# Substitutions in a nanobody designed against a YlxR family protein

The starting design was a 120-residue nanobody, modelled against a YlxR family protein from Bacillota. A structure prediction model supplied every structure and binding outcome described here, and none was measured.

Target sequence: MDAGNKNPGGAGAPKKDSQPKKKTKRVPERRCIGCGETKPKPELIRVVRSPDGEVFIDPTGKKSGRGAYICRKSTCLKRSFKSKQLGRNLNCGIPEEVLKRLSEEIADVLAAGESTK

Starting nanobody: EVQLAESGGGLVEPGGSLRLSCAASGRISGIVSMGWGRQAPGKQRELVATISSSGSTNYVDSVKGRFTISRDNAKNTVYLQMNSLKPEDTAVYYCNAVRIENDYWQPPSWGQGTQVTVSS

In silico complex, binder last:
């Protein structure tokens, strides 16, 4: 449960909180290159191209290189590839074999527990 | 939920071998990867080996050439053949599974673990 604001309105929309005890710091947001939606960084997966030209999943957000973000939705990775947005954002060609490897890396990252933000 | 049942752990001398098994049951549709992690006393759990639904495998460097992951798709079971065991391989070994559900990668499921002890 995040520390959100809620008003006492009865519409069932817990969007505003008139009586917050403690404010939460804003989380940086990024745009998913698959679907175009903007989301907080912890909800996204970073794909990075290192200075050496290698493309891989960056679970910490700390790897050097050109980065792009996708939702944790598997179709967003596929869309970014088919629309060529992945290649454009990383400034390199992305072969299908790399797409397959990135999908497998996401599964490995999740298994390693590095999805925590 | 996915239920994961590990077996095959035990006590073995250095240089020996063990074969771990992990059977998946329950909500197994959508599994895209299965694998093994291990946790030594006082350490964080580390991923050891994974096998994707397409058969691709990955290993942590410290076990390459000694451990082999495989799967039996008919039984929804993965195996970890551990050869040339060393005392530093001593840990609780946990099976894991990663699923896609409603187009989202789900948090990993983990088993209860099986103890592997390598000691003379």
């Amino acid at each position: 449960m995040d520390a959100g604001n809620k008003n006492p309105g009865g519409a069932g929309a817990p969007k505003k909180d008139s009586q917050p005890k403690k404010k939460t710091k804003r989380v940086p947001e990024r745009r998913c290159i698959g679907c175009g939606e903007t989301k907080p960084k912890p909800e996204l997966i970073r794909v990075v191209r290192s200075p050496d030209g290698e493309v891989f999943i960056d679970p910490t957000g700390k790897k050097s290189g050109r980065g792009a973000y996708i939702c944790r939705k598997s179709t967003c990775l596929k869309r970014s590839f088919k629309s060529k947005q992945l290649g454009r954002n990383l400034n390199c060609g992305i072969p299908e074999e790399v797409l397959k490897r990135l999908s497998e890396e996401i599964a490995d990252v999740l298994a390693a527990g590095e999805s925590t933000k | 939920e996915v239920q994961l049942a590990e077996s095959g752990g035990g006590l073995v001398e250095p240089g020996g071998s063990l074969r771990l098994s992990c059977a998946a049951s329950g909500r197994i549709s959508g599994i895209v990867s299965m694998g093994w992690g291990r946790q030594a006393p006082g350490k964080q759990r580390e991923l050891v080996a994974t096998i994707s639904s397409s058969g691709s495998t990955n290993y942590v460097d410290s076990v390459k050439g000694r451990f082999t992951i495989s799967r039996d798709n008919a039984k929804n079971t993965v195996y970890l053949q551990m050869n040339s065991l060393k005392p530093e391989d001593t840990a609780v070994y946990y099976c894991n599974a990663v699923r896609i559900e409603n187009d989202y990668w789900q948090p990993p499921s983990w088993g209860q673990g099986t103890q592997v002890t390598v000691s003379s």

Residues are numbered sequentially along each chain, without an antibody numbering scheme.

The nanobody lay against the target's C-terminal helix. In CDR2, S52, S54 and S56 hydrogen-bonded to target E104, while T50 did the same to target D108. Framework L47 and the CDR3 residues V98 and P108 covered target positions A107, D108, L110 and A111.

CDR3 also reached a loop and the start of another helix. Its W105 nestled among target I45, R72, K73, S74, I106 and L110 and made a main-chain hydrogen bond with R72, with binder D103 and Y104 resting alongside. Each step was built on the best design so far, the baseline, and compared with it.

## Step 1: CDR2 positions 54 and 58

S54->R/N58->Y was predicted to be beneficial. Binder position 54 gave up its hydrogen bond to target E104, and the longer arginine lay against target K100. Binder Y58 only grazed target D108, as the asparagine had. The arginine showed the clearer change, and a positive charge may suit this glutamate-rich helix, but the pair could not be separated. Both substitutions entered the baseline.

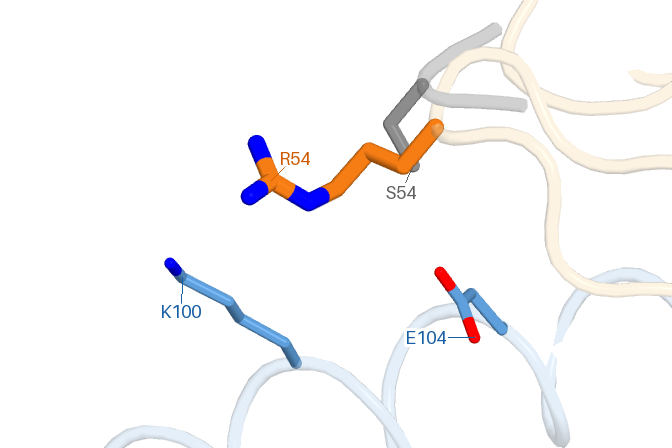
S54->R beside target K100 and E104, with the old side chain in gray, the new one in orange and target residues in blue. In every panel, a dashed line is a polar contact in that particular model; the description keeps to bonds found in a majority of the models.

## Step 2: CDR2 position 52 and CDR3 position 103

S52->H/D103->G was neutral in silico, so the baseline stayed as it was. Binder H52 still leaned on target E104 but moved its hydrogen bond to target D108. Binder G103 kept the main-chain bonds to target S74 while losing the aspartate's packing against K73 and T75. Binder W105 also lost target I45 and its backbone bond to R72. A gain in one loop may have cancelled a loss in the other.

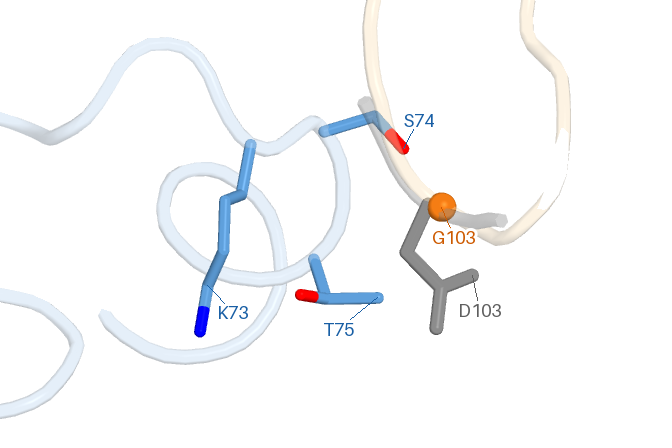
D103->G with target K73, S74 and T75.

## Step 3: CDR2 positions 52 and 56

S52->H/S56->R outperformed the baseline in silico, and both substitutions were carried forward. Binder H52 again bridged the two acids, resting on target E104 and hydrogen-bonding to D108. Binder R56 replaced the serine's hydrogen bond with salt bridges to both, although binder T50 lost its hold on D108. Either new side chain could plausibly have suited this acidic patch.

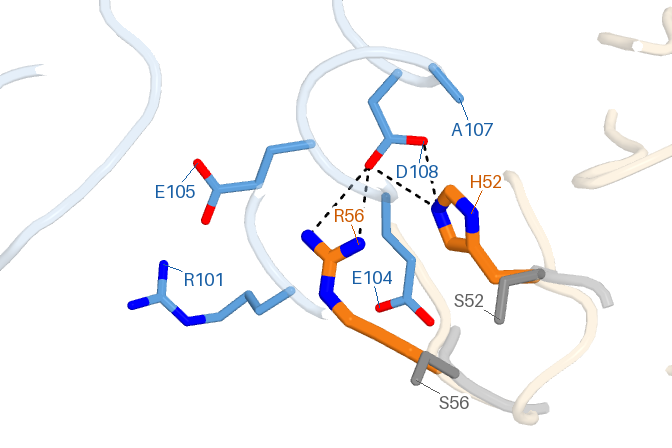
S52->H/S56->R with target R101, E104, E105, A107 and D108.

## Step 4: CDR3 positions 104 and 106

Y104->E/Q106->I gave a predicted loss. The binder's tyrosine had packed against target R72 and K73, whereas the glutamate made only a hydrogen bond to the S74 backbone, with no salt bridge to either basic residue. Binder position 106 had no steady contact before or after. Binder D103 slipped off target K73 and binder W105 lost its backbone bond to R72, suggesting a disturbed loop.

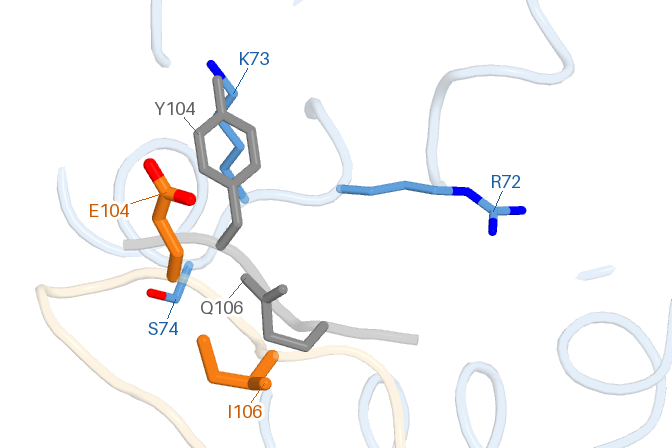
Y104->E/Q106->I with target R72, K73 and S74.

## Step 5: CDR3 positions 105 and 108

W105->F/P108->A was predicted to be strongly deleterious. The binder's smaller ring kept target K73, S74, I106 and L110 and picked up A107, but let go of R72, L77 and S103. Binder A108 merely brushed target L110, A111 and E114, where proline had packed. Both substitutions removed nonpolar surface, and losing proline may also have loosened the loop, so either could have been responsible.

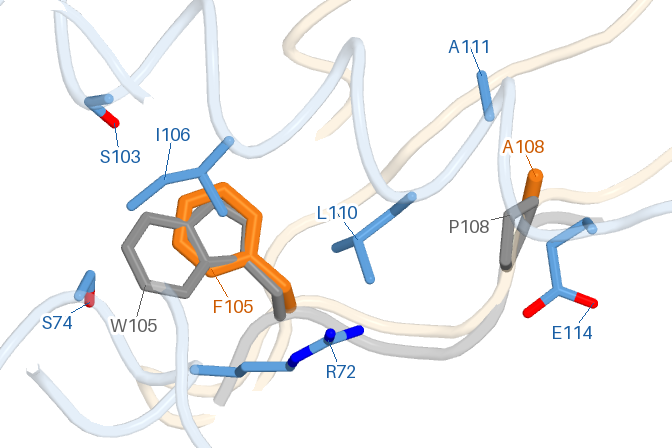
W105->F/P108->A with target R72, S74, S103, I106, L110, A111 and E114.

## Step 6: CDR1 position 33 and CDR2 position 50

A large predicted loss followed S33->D/T50->V. Binder S33 had lightly touched target A107, and the aspartate brought a negative charge close to target D108. Binder V50 grazed D108 much as threonine did in this baseline, but had no hydroxyl to offer it. Charge repulsion seemed the likelier cause, though neither substitution was tested alone.

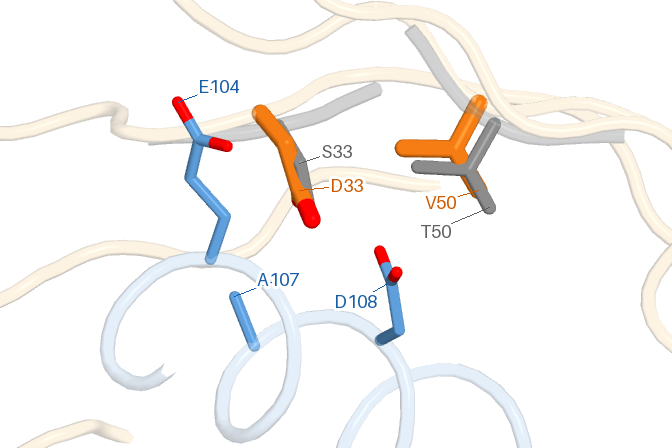
S33->D/T50->V with target E104, A107 and D108.

## Step 7: CDR2 position 54 and CDR3 position 96

R54->H/N96->R underperformed badly in silico. In this baseline, binder R54 formed salt bridges with target E97 and E104, despite lying against the like-charged K100. Histidine kept the K100 packing and hydrogen-bonded to E104, but made neither salt bridge. Binder R96 pressed on target A111, which asparagine had only skimmed. The lost charge pairing, the added bulk or both may have mattered.

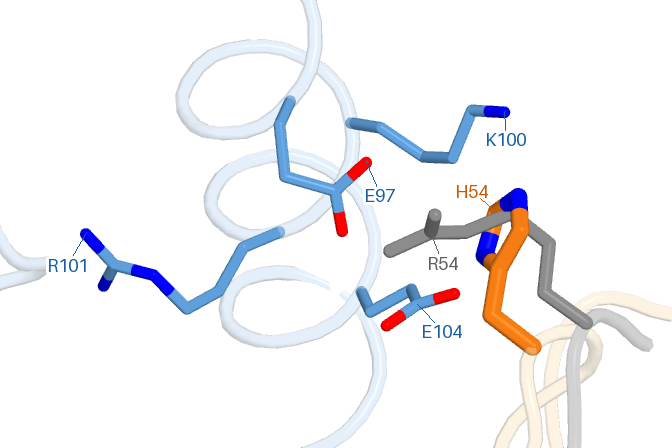
R54->H with target E97, K100, R101 and E104.

## Step 8: CDR3 position 100

I100->E on its own was predicted to be deleterious. The binder's isoleucine had packed against target S74, and the glutamate hydrogen-bonded to it instead. Burying part of a carboxylate costs favorable contact with water, and this bond apparently did not repay that cost or replace the nonpolar packing.

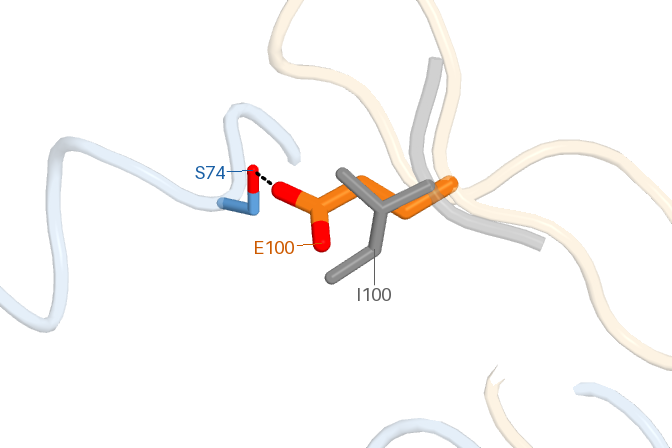
I100->E with target S74.

## Step 9: CDR3 positions 100 and 108

I100->Q/P108->N brought a large predicted loss. Binder Q100 made only glancing contact with target S74 and S103. Binder N108 stayed on target A111 and E114 but traded packing on L110 for a hydrogen bond to its backbone. Nearby, binder W105 lost target L77 and its backbone bond to R72. Polar replacements appeared to unsettle CDR3, and new polar contacts from CDR2 did not compensate.

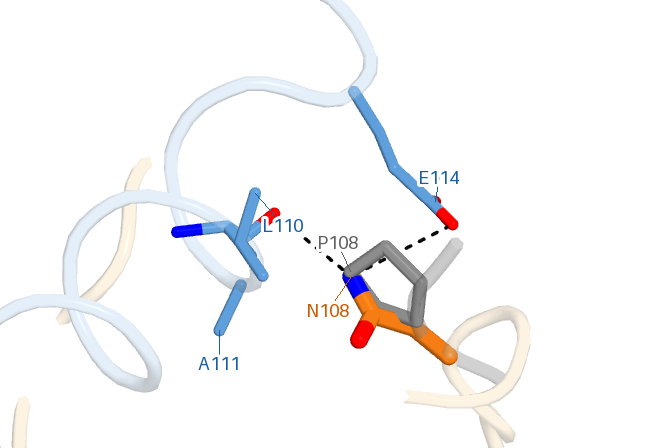
P108->N with target L110, A111 and E114.

## Step 10: CDR3 positions 96 and 98

N96->L/V98->Q was predicted to be neutral and was not kept. Binder L96 touched target A111 as lightly as asparagine had. Binder Q98 preserved the valine's packing on target A107, added a hydrogen bond to its backbone and reached A111. Elsewhere, binder I100 left target S74 and binder W105 lost its backbone bond to R72, so the changes may have balanced out.

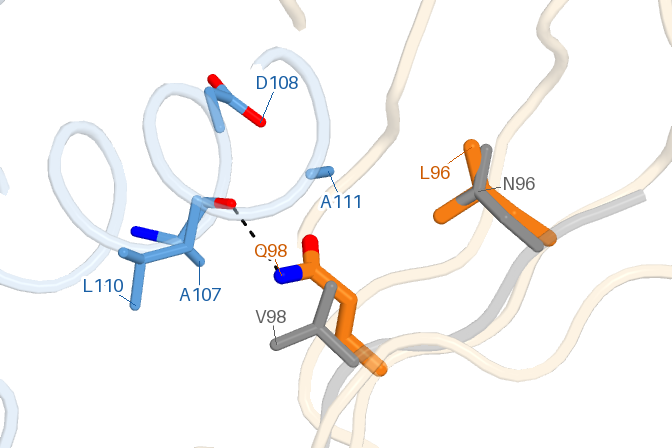
N96->L/V98->Q with target A107, D108, L110 and A111.

## Step 11: CDR3 position 106

Q106->I alone underperformed the baseline in silico. Neither binder side chain held a steady contact with the target, and the only contact lost was between binder D103 and target K73. That explained little, although a β-branched residue next to binder W105 might have altered the loop's shape. This substitution could therefore have contributed to the loss in step 4.

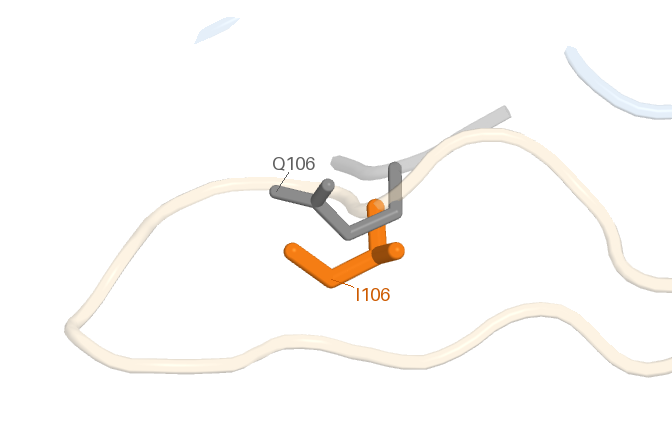
Q106->I, with no target residue close enough to be drawn.

## Step 12: CDR3 position 96

N96->W was predicted to be highly deleterious. The binder's tryptophan packed on target A111, which asparagine had only skimmed, so the contacts alone did not account for the loss. Arginine had made the same contact in step 7, whereas leucine stayed at the margin in the neutral step 10. That pattern suggested limited room for a large side chain.

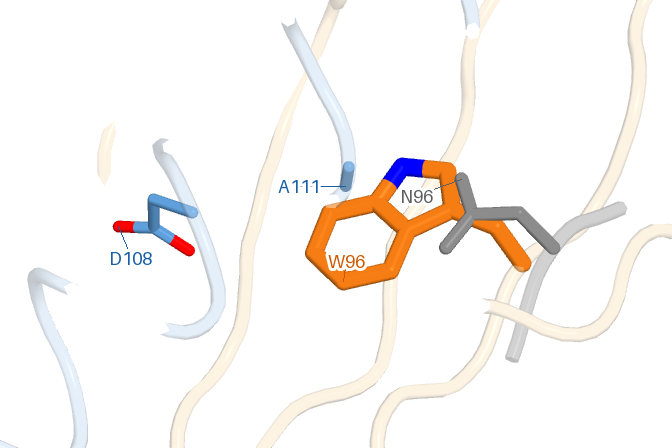
N96->W with target D108 and A111.

## Step 13: CDR2 position 54 and CDR3 position 98

R54->H/V98->Y fell far behind the baseline in silico. The nanobody could not be placed reliably on the target, so no new contacts could be read. The substitutions removed the binder arginine that paired with target E97 and E104, and put a large ring where binder V98 had fitted against target A107. Crowding there was possible but unproven.

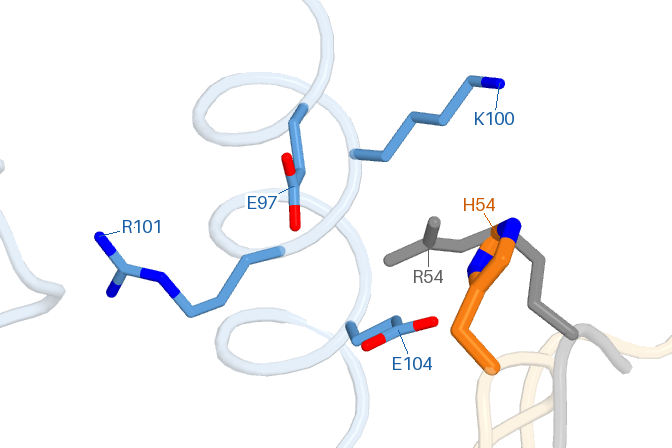
R54->H with target E97, K100, R101 and E104.

## Step 14: CDR3 positions 103 and 104

D103->G/Y104->F resulted in a predicted loss. As in step 2, binder G103 kept the backbone bonds to target S74 but no longer packed on K73 or T75. Binder F104, lacking the tyrosine hydroxyl, stayed on target K73 and lost R72. Both substitutions thinned the contact with this corner of the target, which probably explained the result.

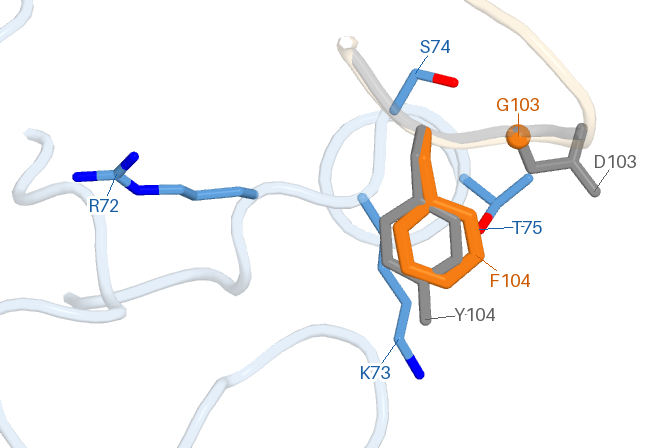
D103->G/Y104->F with target R72, K73, S74 and T75.

## Step 15: CDR2 position 54

By itself, R54->I was predicted to be strongly deleterious. The binder's isoleucine rested on target E104, but the salt bridges to E97 and E104 and the packing on K100 were gone. CDR3 contacts shifted too, with binder D103 leaving target K73 and pairing with K78. This single substitution pointed to the value of arginine's reach and charge, consistent with the histidine variants.

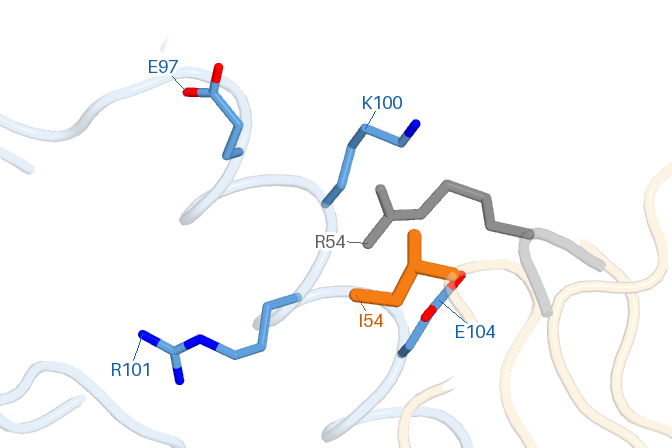
R54->I with target E97, K100, R101 and E104.

## Step 16: CDR2 position 54 and CDR3 position 103

R54->Q/D103->N underperformed in silico. Binder Q54 scarcely reached target E104 and formed no salt bridges. Binder N103 retained the bonds to target S74 and the packing on T75, but lost K73. Both substitutions removed a charge near an oppositely charged target residue. The loss was milder than with isoleucine at 54, perhaps because a polar side chain sat more easily beside the acids.

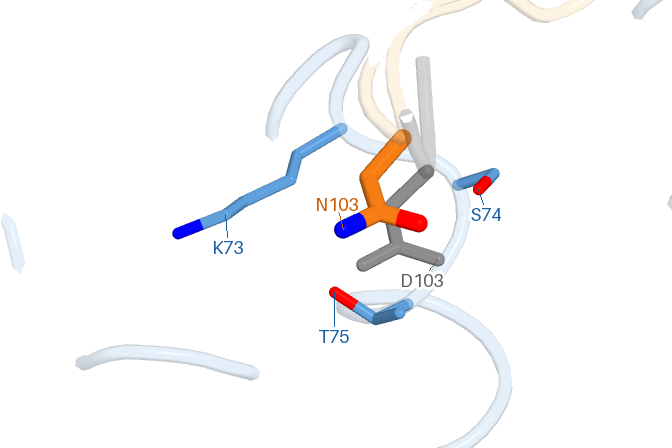
D103->N with target K73, S74 and T75.

## Step 17: CDR2 position 56

R56->S, a return to the starting residue, gave a predicted gain and became the baseline. The binder exchanged salt bridges to target E104 and D108 for a serine hydrogen bond to E104, and binder T50 and H52 both gained packing on D108. The arginine may have been crowding its neighbors. The new baseline differed from that of step 1 only by S52->H, so the histidine appeared responsible for the gain in step 3.

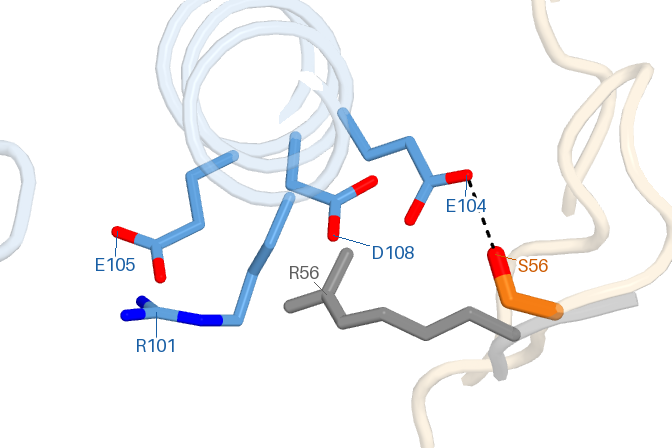
R56->S with target R101, E104, E105 and D108.

## Step 18: CDR1 position 28 and CDR3 position 106

I28->T/Q106->I was predicted to be deleterious. Binder position 28 had no steady contact with either side chain. Binder Q106 now brushed target L110, which isoleucine did not, and binder Y104 lost its packing on target R72. The result echoed step 11, although a contribution from the CDR1 substitution could not be excluded.

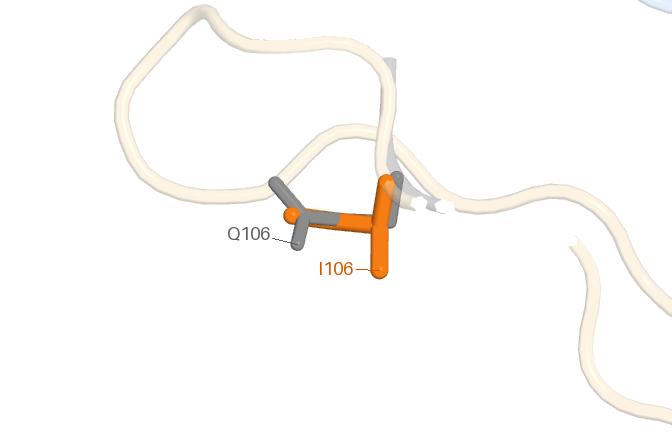
Q106->I, with no target residue near enough to appear.

## The final design

The best design came from step 17 and carried S52->H/S54->R/N58->Y. It far outperformed the starting nanobody in silico, with a confidently predicted interface.

Final nanobody: EVQLAESGGGLVEPGGSLRLSCAASGRISGIVSMGWGRQAPGKQRELVATIHSRGSTYYVDSVKGRFTISRDNAKNTVYLQMNSLKPEDTAVYYCNAVRIENDYWQPPSWGQGTQVTVSS

CDR3 kept its original sequence, while CDR2 now spanned the target helix from E97 to D108. Framework Q44 and R45 also rested on target T116 and S115, respectively.

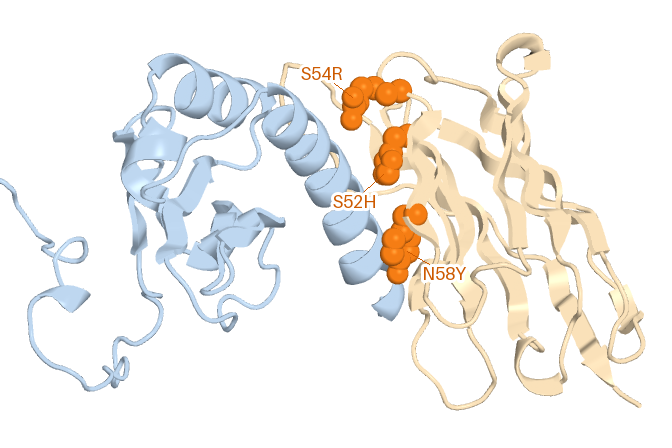
The final complex, with the target in pale blue, the binder in pale orange and the side chains that differ from the start as orange spheres.

## What this target wants from a binder

Along the acidic face of the target helix, the predictions favored a long, positive side chain at binder position 54, where arginine reached target E97 and E104. They favored compact hydrogen-bonding partners around it: H52 and the retained T50 for target D108, and S56 for target E104. A second arginine at 56 did worse than serine despite its salt bridges. The contribution of binder Y58 remained unresolved.

In CDR3, the predictions favored keeping the large aromatic W105 among target I45, R72, L77, I106 and L110, with binder P108 on the helix and nonpolar I100 near target S74. Binder D103 and Y104 covered the target's R72 to T75 segment, and no variant that replaced them improved on its baseline. Much of this evidence came from paired substitutions.

The predictions argued against bulk at binder position 96, an acid at 100 and isoleucine at 106, even though that last position lay largely outside the interface. Less certainly, they disfavored a negative charge near target D108 and a large ring at binder position 98.